# Mutating a nanobody against a DUF3861 domain

A lysine on a loop is the landmark of this site on the DUF3861 domain-containing protein. The starting nanobody meets it with its first binding loop, CDR1, while CDR3 reaches a hydrophobic patch on the neighbouring helices.

Target sequence: MEKKTNKYKLTLEQVSVRKDDATLSEPIVLEFENHDEIFNIIEVLRKKNLFNDENQSVEFAIGLKMFSEVMLKNKTNPLFENFSPAFVEFMKKLKS

Starting nanobody: QVQLQESGGGLVQAGGSLRLSCAASERDFSLLNMGWFRQGPGKEREFAAAISWSGDSTYYADSVKGRFTISRDNDKNTVYLQMNSLKPDDTAVYYCAAVPMTFDDPPDSPDDYDYWGQGTQVTVSS

Here is the predicted structure of the unmutated complex.
Amino acid sequence: MEKKTNKYKLTLEQVSVRKDDATLSEPIVLEFENHDEIFNIIEVLRKKNLFNDENQSVEFAIGLKMFSEVMLKNKTNPLFENFSPAFVEFMKKLKS
Amino acid sequence: QVQLQESGGGLVQAGGSLRLSCAASERDFSLLNMGWFRQGPGKEREFAAAISWSGDSTYYADSVKGRFTISRDNDKNTVYLQMNSLKPDDTAVYYCAAVPMTFDDPPDSPDDYDYWGQGTQVTVSS
């Protein structure tokens, strides 16, 4: 029996480009998992009022959880070497 | 891969105390929520205690609250379960478990934990 996880689908759709003569990129559809229930985190971060723009709490929550899940699943990757202590301190500050 | 190894189990008389240890082979131990689960004879594995990755939050099953204390030492990559006032009903195989940090409180369901130790037997005689 497959272990249950929080599973999501993200669609990234480009709606405009800065350069007038460039064409829009094809959308990306991404399926991913997370140990956290991301919609709960969005609500928590909205309540913290960390940002003036309400949508930034959503952007931040999604970005943070996608980034951190990749990091946690790839701990041996040299990119993340020596990063864990700073990330732990950041997370402590965020949750306080 | 996180490898977990429990130790400290054994035979103890009712009313006695025992301390379990769980050593983790993980460079980033401070990124893990840790939990203790137990499985008594003929029973399903059940939650006993959990401690958050930060160490700031601890949670206990009602059946052990006030008697058990979970703690962690991030310098030694170890989580502990101090068990006091032991009862025969506490007889079980005790399992250490881990799951990557969560925003919310650490989970209290076995299904939510990714990594498990082999277990250590605790037997409480009357």

The structures here are computer models, and every outcome comes from scoring them rather than from measurement. Residues are numbered sequentially along each chain, not by an antibody scheme. All mutations are in the nanobody, and each mutant is built on and compared with the running best.

## p.Phe103Pro

Phe103 in CDR3 nestles among target Ile41, Leu45, Leu64, Met91, Leu94 and Lys95, while its backbone hydrogen bonds to Asp36 and Lys95. Proline is predicted to be damaging. The mutant has no reliable pose, but a small ring that constrains the backbone is probably a poor substitute for a large aromatic one.

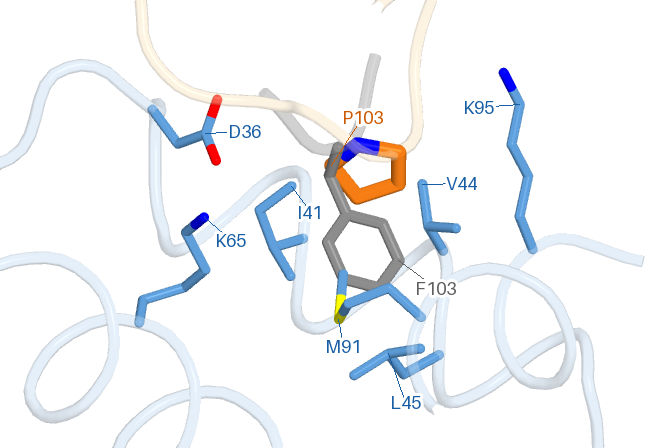
The p.Phe103Pro site near target Asp36, Ile41, Met91 and Lys95, with the old side chain gray, the new one orange and target residues blue. These views use one predicted model apiece and draw its polar contacts as dashes; the text counts only contacts that most of the models share.

## p.Asp111Glu

Asp111 in CDR3 only grazes target Lys3. Glutamate is predicted to be tolerated, with no real change, and is not kept. It reaches target Met1 and forms a salt bridge and backbone hydrogen bond with Lys4. Meanwhile, nanobody Phe103 loses target Met91 and nanobody Tyr113 loses its hydrogen bond to Lys3, so gains and losses may cancel.

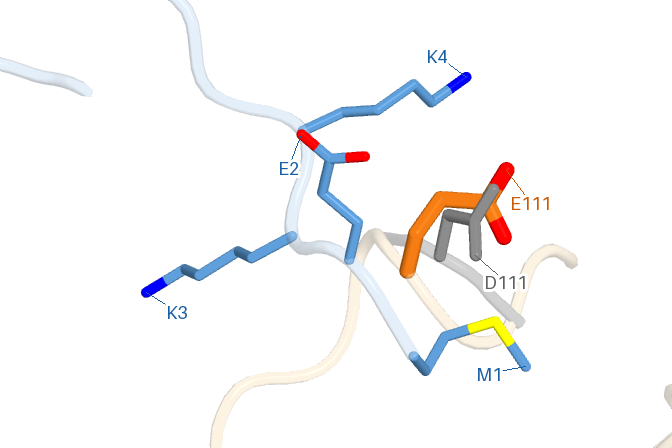
Target Met1, Lys3 and Lys4 around p.Asp111Glu.

## p.Trp53Glu + p.Ser54Asp

In CDR2, Trp53 lies against target Val88, Met91, Lys92 and Lys95, and Ser54 brushes Lys92. Predicted affinity decreases with the acidic pair, and no convincing pose emerges. The acids may not repay the loss of tryptophan's broad surface, even beside lysines, although neither mutation can be blamed individually.

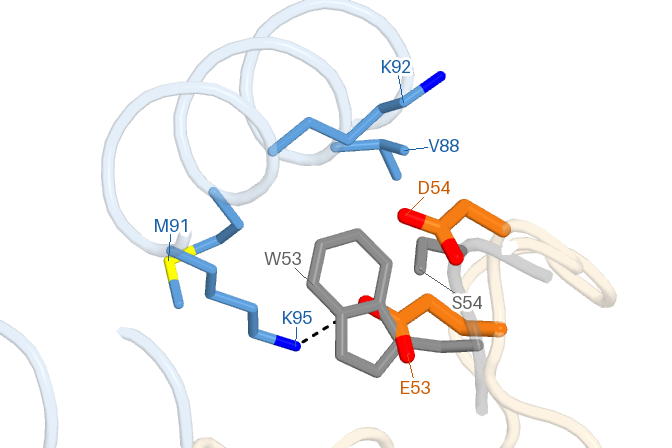
The p.Trp53Glu + p.Ser54Asp sites with target Val88, Met91, Lys92 and Lys95.

## p.Pro100Asp

Pro100 in CDR3 rests on target His35 and Leu72. The aspartate mutant is superior by the score and becomes the running best. Asp100 keeps the Leu72 contact and forms a salt bridge with target Lys75, the landmark lysine, as nanobody Glu26 gives up its own. Nanobody Met101 also gains contact with target Leu72. The likely benefit is a better-placed negative charge, perhaps helped by the loop settling differently without proline.

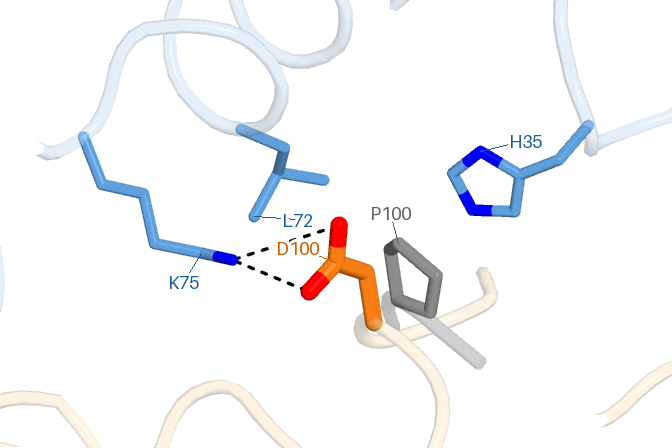
Target His35, Leu72 and Lys75 around p.Pro100Asp.

## p.Met101Val

Met101 in CDR3 now touches target Leu72, Phe87 and Met91, with a backbone hydrogen bond to His35. Valine is inferior by the score. Its placement is uncertain, but a short, branched side chain plausibly cannot follow this surface as flexible methionine does.

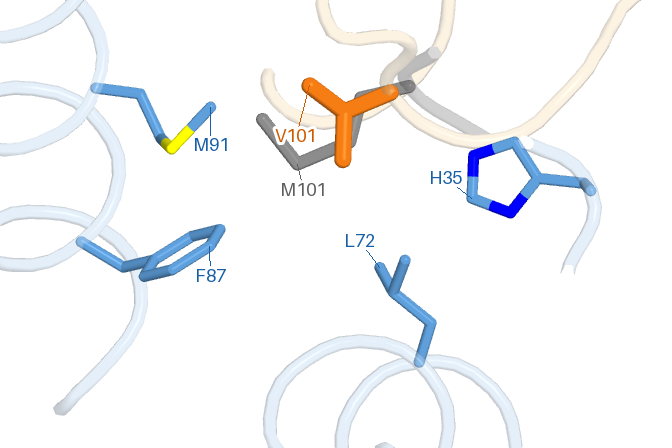
The p.Met101Val site beside target His35, Leu72, Phe87 and Met91.

## p.Asp100Ser + p.Asp112Arg

Asp100 contacts target Leu72 and pairs with Lys75, while Asp112, also in CDR3, makes a backbone hydrogen bond to target Lys3. Together the mutations are predicted to be damaging, and the model finds no dependable pose. Serine cannot form the salt bridge, and arginine brings positive charge toward a lysine-rich terminus. Either could be responsible.

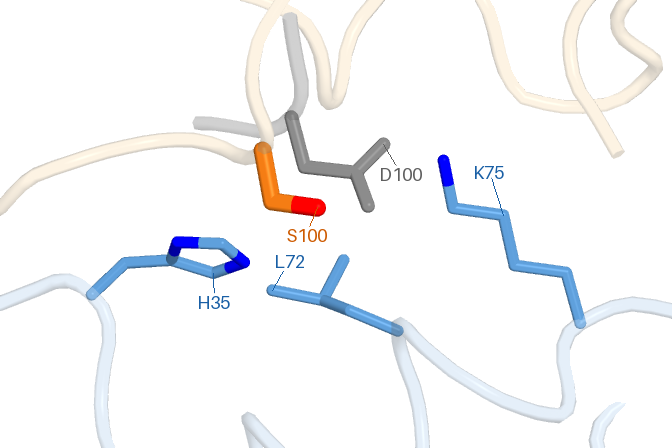
The p.Asp100Ser site with target His35, Leu72 and Lys75.

## p.Phe103Ser

In the running best, Phe103 contacts target Asp36, Ile41, Val44, Met91 and Lys95 and retains its backbone hydrogen bonds. With serine, predicted affinity decreases. There is no trustworthy pose to inspect, though a small polar group would presumably leave the hydrophobic patch uncovered.

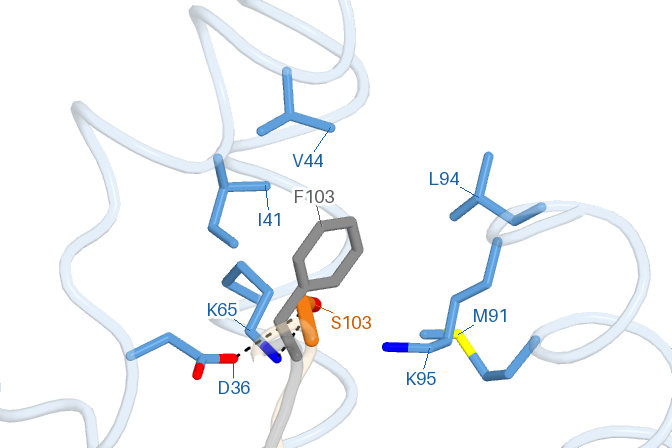
Target Asp36, Ile41, Val44, Met91 and Lys95 around p.Phe103Ser.

## p.Phe103Gly

Glycine removes the side chain that lies between target Ile41, Val44 and Met91. Predicted affinity decreases sharply, again without a settled pose. The likely cost is lost packing compounded by a floppier loop.

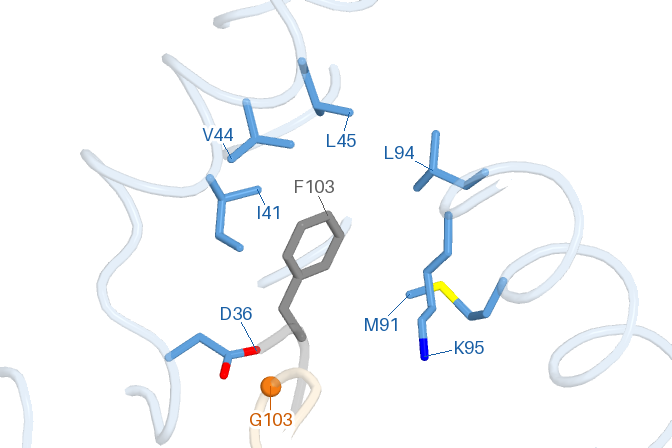
The p.Phe103Gly site among target Ile41, Val44, Met91 and Lys95.

## p.Arg27Tyr + p.Thr102Tyr

Arg27 in CDR1 hydrogen bonds to the backbone of target Lys75 and forms a salt bridge with Glu81. Thr102 in CDR3 touches target His35. The double mutant is inferior by the score. Tyr27 lies against target Lys75 and Thr76, and Tyr102 still meets His35. Losing arginine's polar bonds is a plausible cause, but the paired change leaves that open.

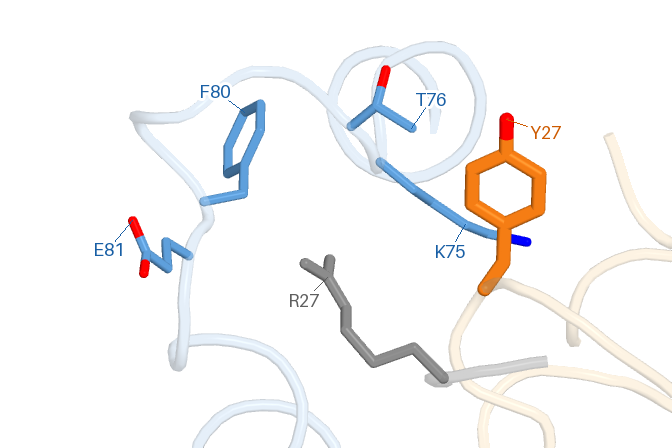
Target Lys75, Thr76, Phe80 and Glu81 around p.Arg27Tyr.

## p.Ser30Arg + p.Phe103Leu

Ser30 in CDR1 sits against target Val88, and Phe103 occupies the patch around target Ile41, Val44 and Met91. This combination is predicted to be damaging. Arg30 hardly reaches Val88, while Leu103 keeps only Ile41 and Lys95 and lacks the backbone hydrogen bonds. Leucine may be too small despite being hydrophobic, though arginine could share the blame.

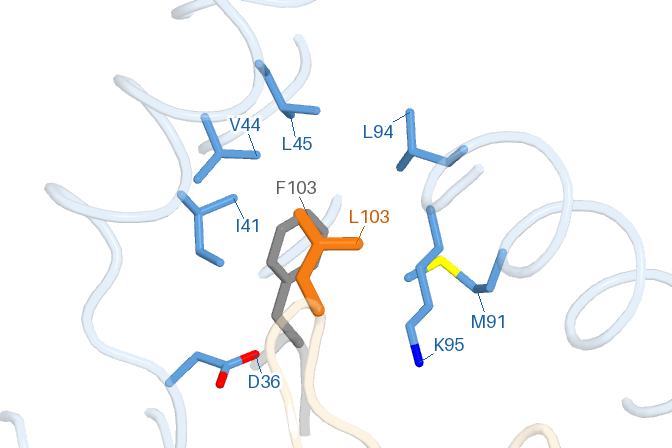
The p.Phe103Leu site with target Ile41, Val44, Met91 and Lys95.

## p.Asp28Asn

Asp28 in CDR1 hydrogen bonds to target Ser84. Asparagine leaves predicted affinity essentially unchanged, so aspartate stays. Asn28 preserves the bond and also touches target Lys75, suggesting that the charge itself is dispensable.

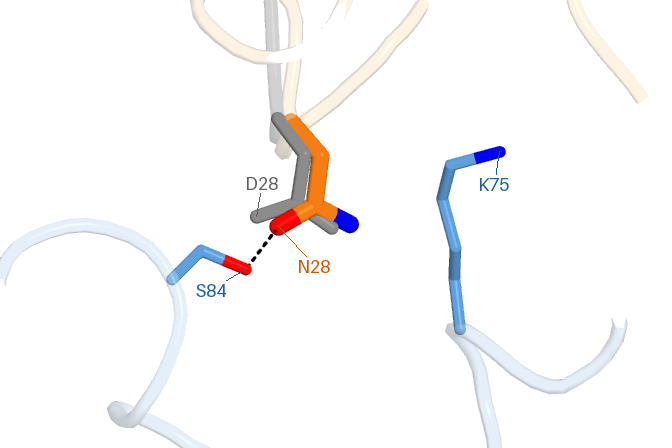
Target Lys75 and Ser84 beside p.Asp28Asn.

## p.Asp28Leu

Leucine replaces the same partner of target Ser84 with a nonpolar side chain of similar shape. Predicted affinity decreases. Leu28 touches target Lys75 but cannot bond to Ser84, and nanobody Met101 loses its backbone bond to target His35. Taken with asparagine, this points to hydrogen bonding as the job of position 28.

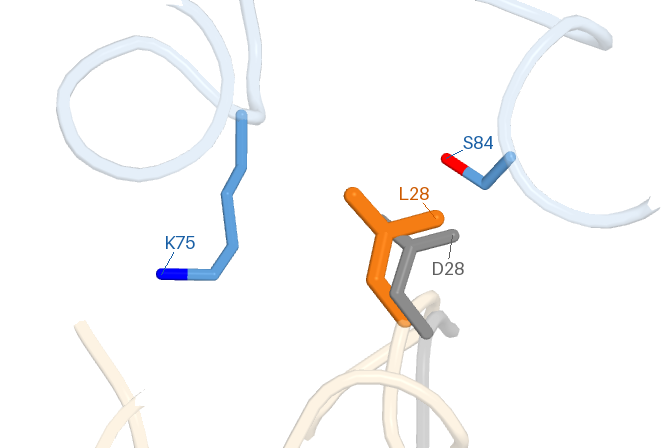
The p.Asp28Leu site near target Lys75 and Ser84.

## p.Met101Phe

Here an aromatic ring replaces the methionine lying on target Leu72, Phe87 and Met91. The mutant is inferior by the score. Phe101 keeps those partners and adds target Ser68, so its own contacts do not explain the result. The rigid ring may disturb its neighbours, since nanobody Leu31, Thr102 and Asp112 lose interactions with target Lys75, His35 and Lys3, respectively.

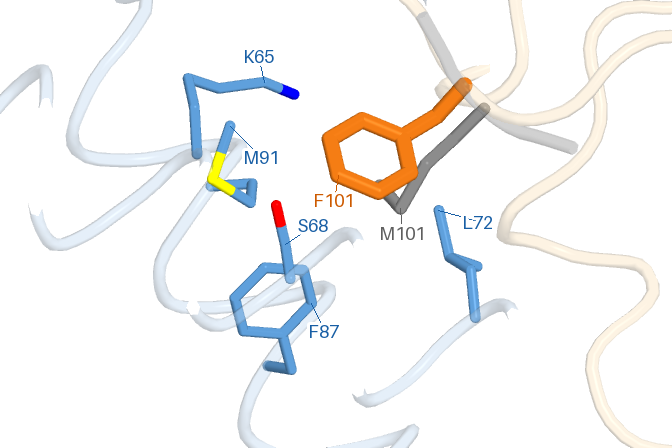
Target Ser68, Leu72, Phe87 and Met91 around p.Met101Phe.

## p.Glu26Tyr + p.Thr102Ser

Glu26 in CDR1 now only skims target Lys75, and Thr102 rests on target His35. The pair is predicted to be strongly advantageous and becomes the running best. Tyr26 settles against Lys75, while Ser102 makes only glancing contact with target His35 and Asp36. Nanobody Val2 also reaches Lys75, Arg27 gains a hydrogen bond to the backbone of target Asn77, and Asp28 sits closer against target Ser84. An aromatic ring suits lysine's long hydrocarbon stem and may help seat CDR1, but the two mutations' shares are unresolved.

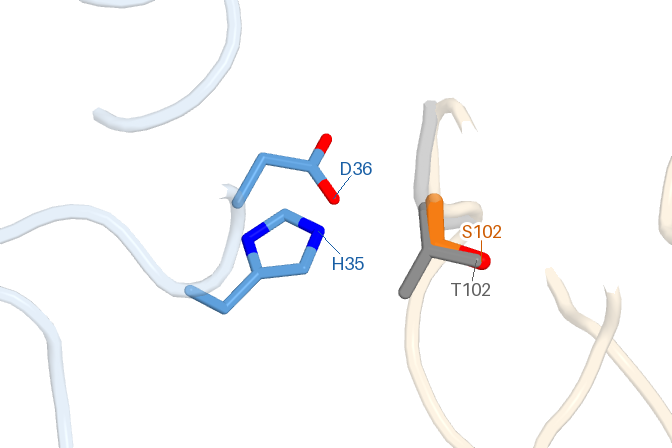
The p.Thr102Ser site beside target His35 and Asp36.

## p.Arg27Tyr

Arg27 now bonds to the backbone of target Lys75 and Asn77 and lies against Glu81. Tyrosine on its own is predicted to be severely damaging. It makes only faint contact with target Lys75, Phe80 and Glu81, and nanobody Val2 and Tyr115 both slip off Lys75. Arginine's reach and hydrogen bond donors appear to hold this region together.

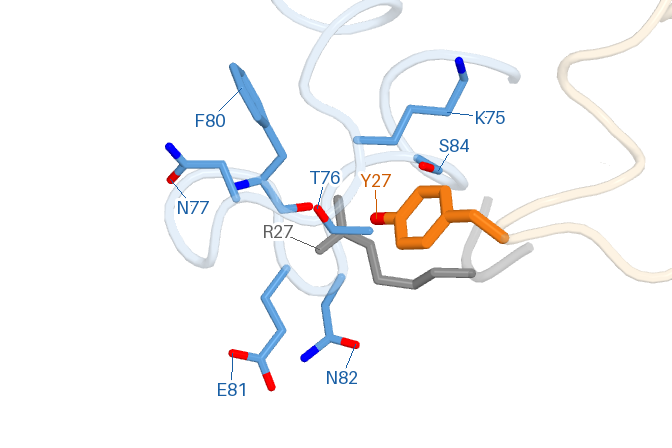
Target Lys75, Asn77, Phe80 and Glu81 around p.Arg27Tyr.

## p.Arg27Tyr + p.Asp114Thr

This mutant replaces both Arg27, which grips the target's Lys75 loop, and Asp114 in CDR3, which forms a salt bridge with target Lys3. It is far inferior by the score and yields no credible pose. Tyr27 alone is already very costly, so the effect of Thr114 cannot be read from this result.

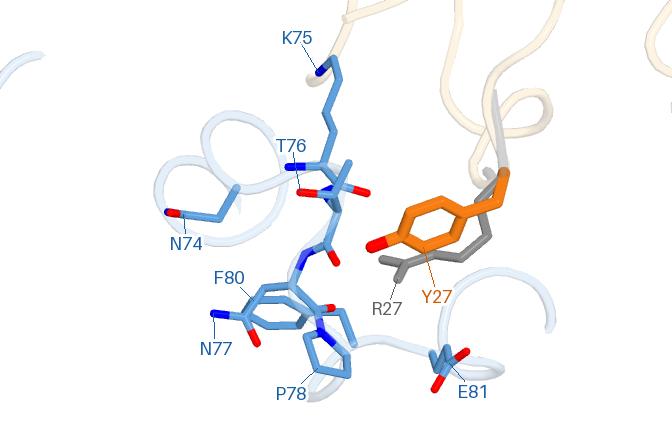
The p.Arg27Tyr site, with the mutant overlaid on the earlier design's pose, near target Lys75, Asn77 and Glu81.

## p.Ser54Arg

Ser54 in CDR2 lies against target Lys92. With arginine, predicted affinity decreases steeply. Arg54 comes close to target Lys95, and nanobody Trp53 loses its contact with that lysine. Repulsion between the positive charges is the likely explanation.

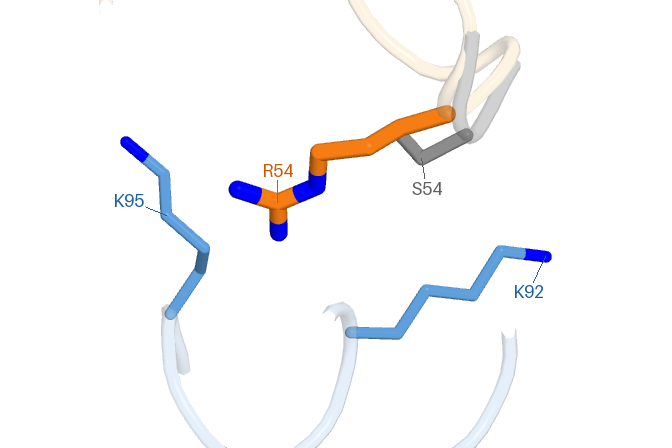
Target Lys92 and Lys95 beside p.Ser54Arg.

## p.Tyr26His

Tyr26 leans on target Lys75. Histidine is predicted to be highly damaging. His26 makes no lasting target contact, and the gains at nanobody Val2, Arg27 and Asp28 that accompanied tyrosine disappear. The smaller, more polar ring seems unable to support that arrangement.

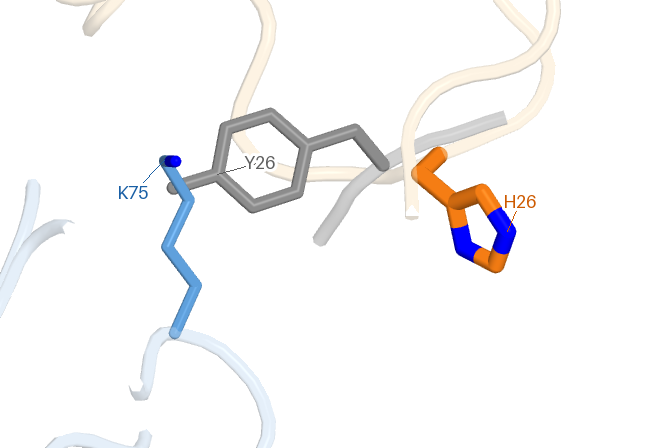
The p.Tyr26His site next to target Lys75.

## The final design

The overall best carries p.Glu26Tyr + p.Pro100Asp + p.Thr102Ser. It is far superior to the start by the score, although its predicted interface is only moderately confident.

Final nanobody: QVQLQESGGGLVQAGGSLRLSCAASYRDFSLLNMGWFRQGPGKEREFAAAISWSGDSTYYADSVKGRFTISRDNDKNTVYLQMNSLKPDDTAVYYCAAVDMSFDDPPDSPDDYDYWGQGTQVTVSS

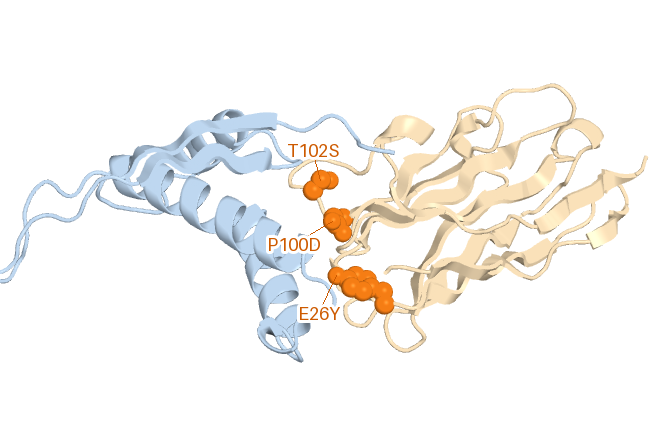
The whole final complex, with the target pale blue, the nanobody pale orange and side chains that differ from the start as orange spheres.

## What this target wants

The predictions favor surrounding target Lys75 with complementary chemistry: tyrosine at nanobody position 26 against its side chain, aspartate at 100 for its charge, and arginine at 27 for the loop's backbone. Position 28 is best served by a hydrogen bond partner for target Ser84, either aspartate or asparagine.

On the helices, the models prefer phenylalanine at nanobody position 103 for target Ile41, Val44 and Met91, and flexible methionine at 101 for Leu72, Phe87 and Met91. Tryptophan at 53 and the acids at 112 and 114, near target Lys3, are sensible to retain, though they change only in double mutants. Serine at 102 belongs to the best design without a demonstrated benefit of its own.

The predictions argue against shrinking nanobody residue 103, using valine or phenylalanine at 101, and placing histidine at 26, tyrosine at 27 or leucine at 28. They also disfavor arginine at 54, where it brings positive charge close to target Lys95.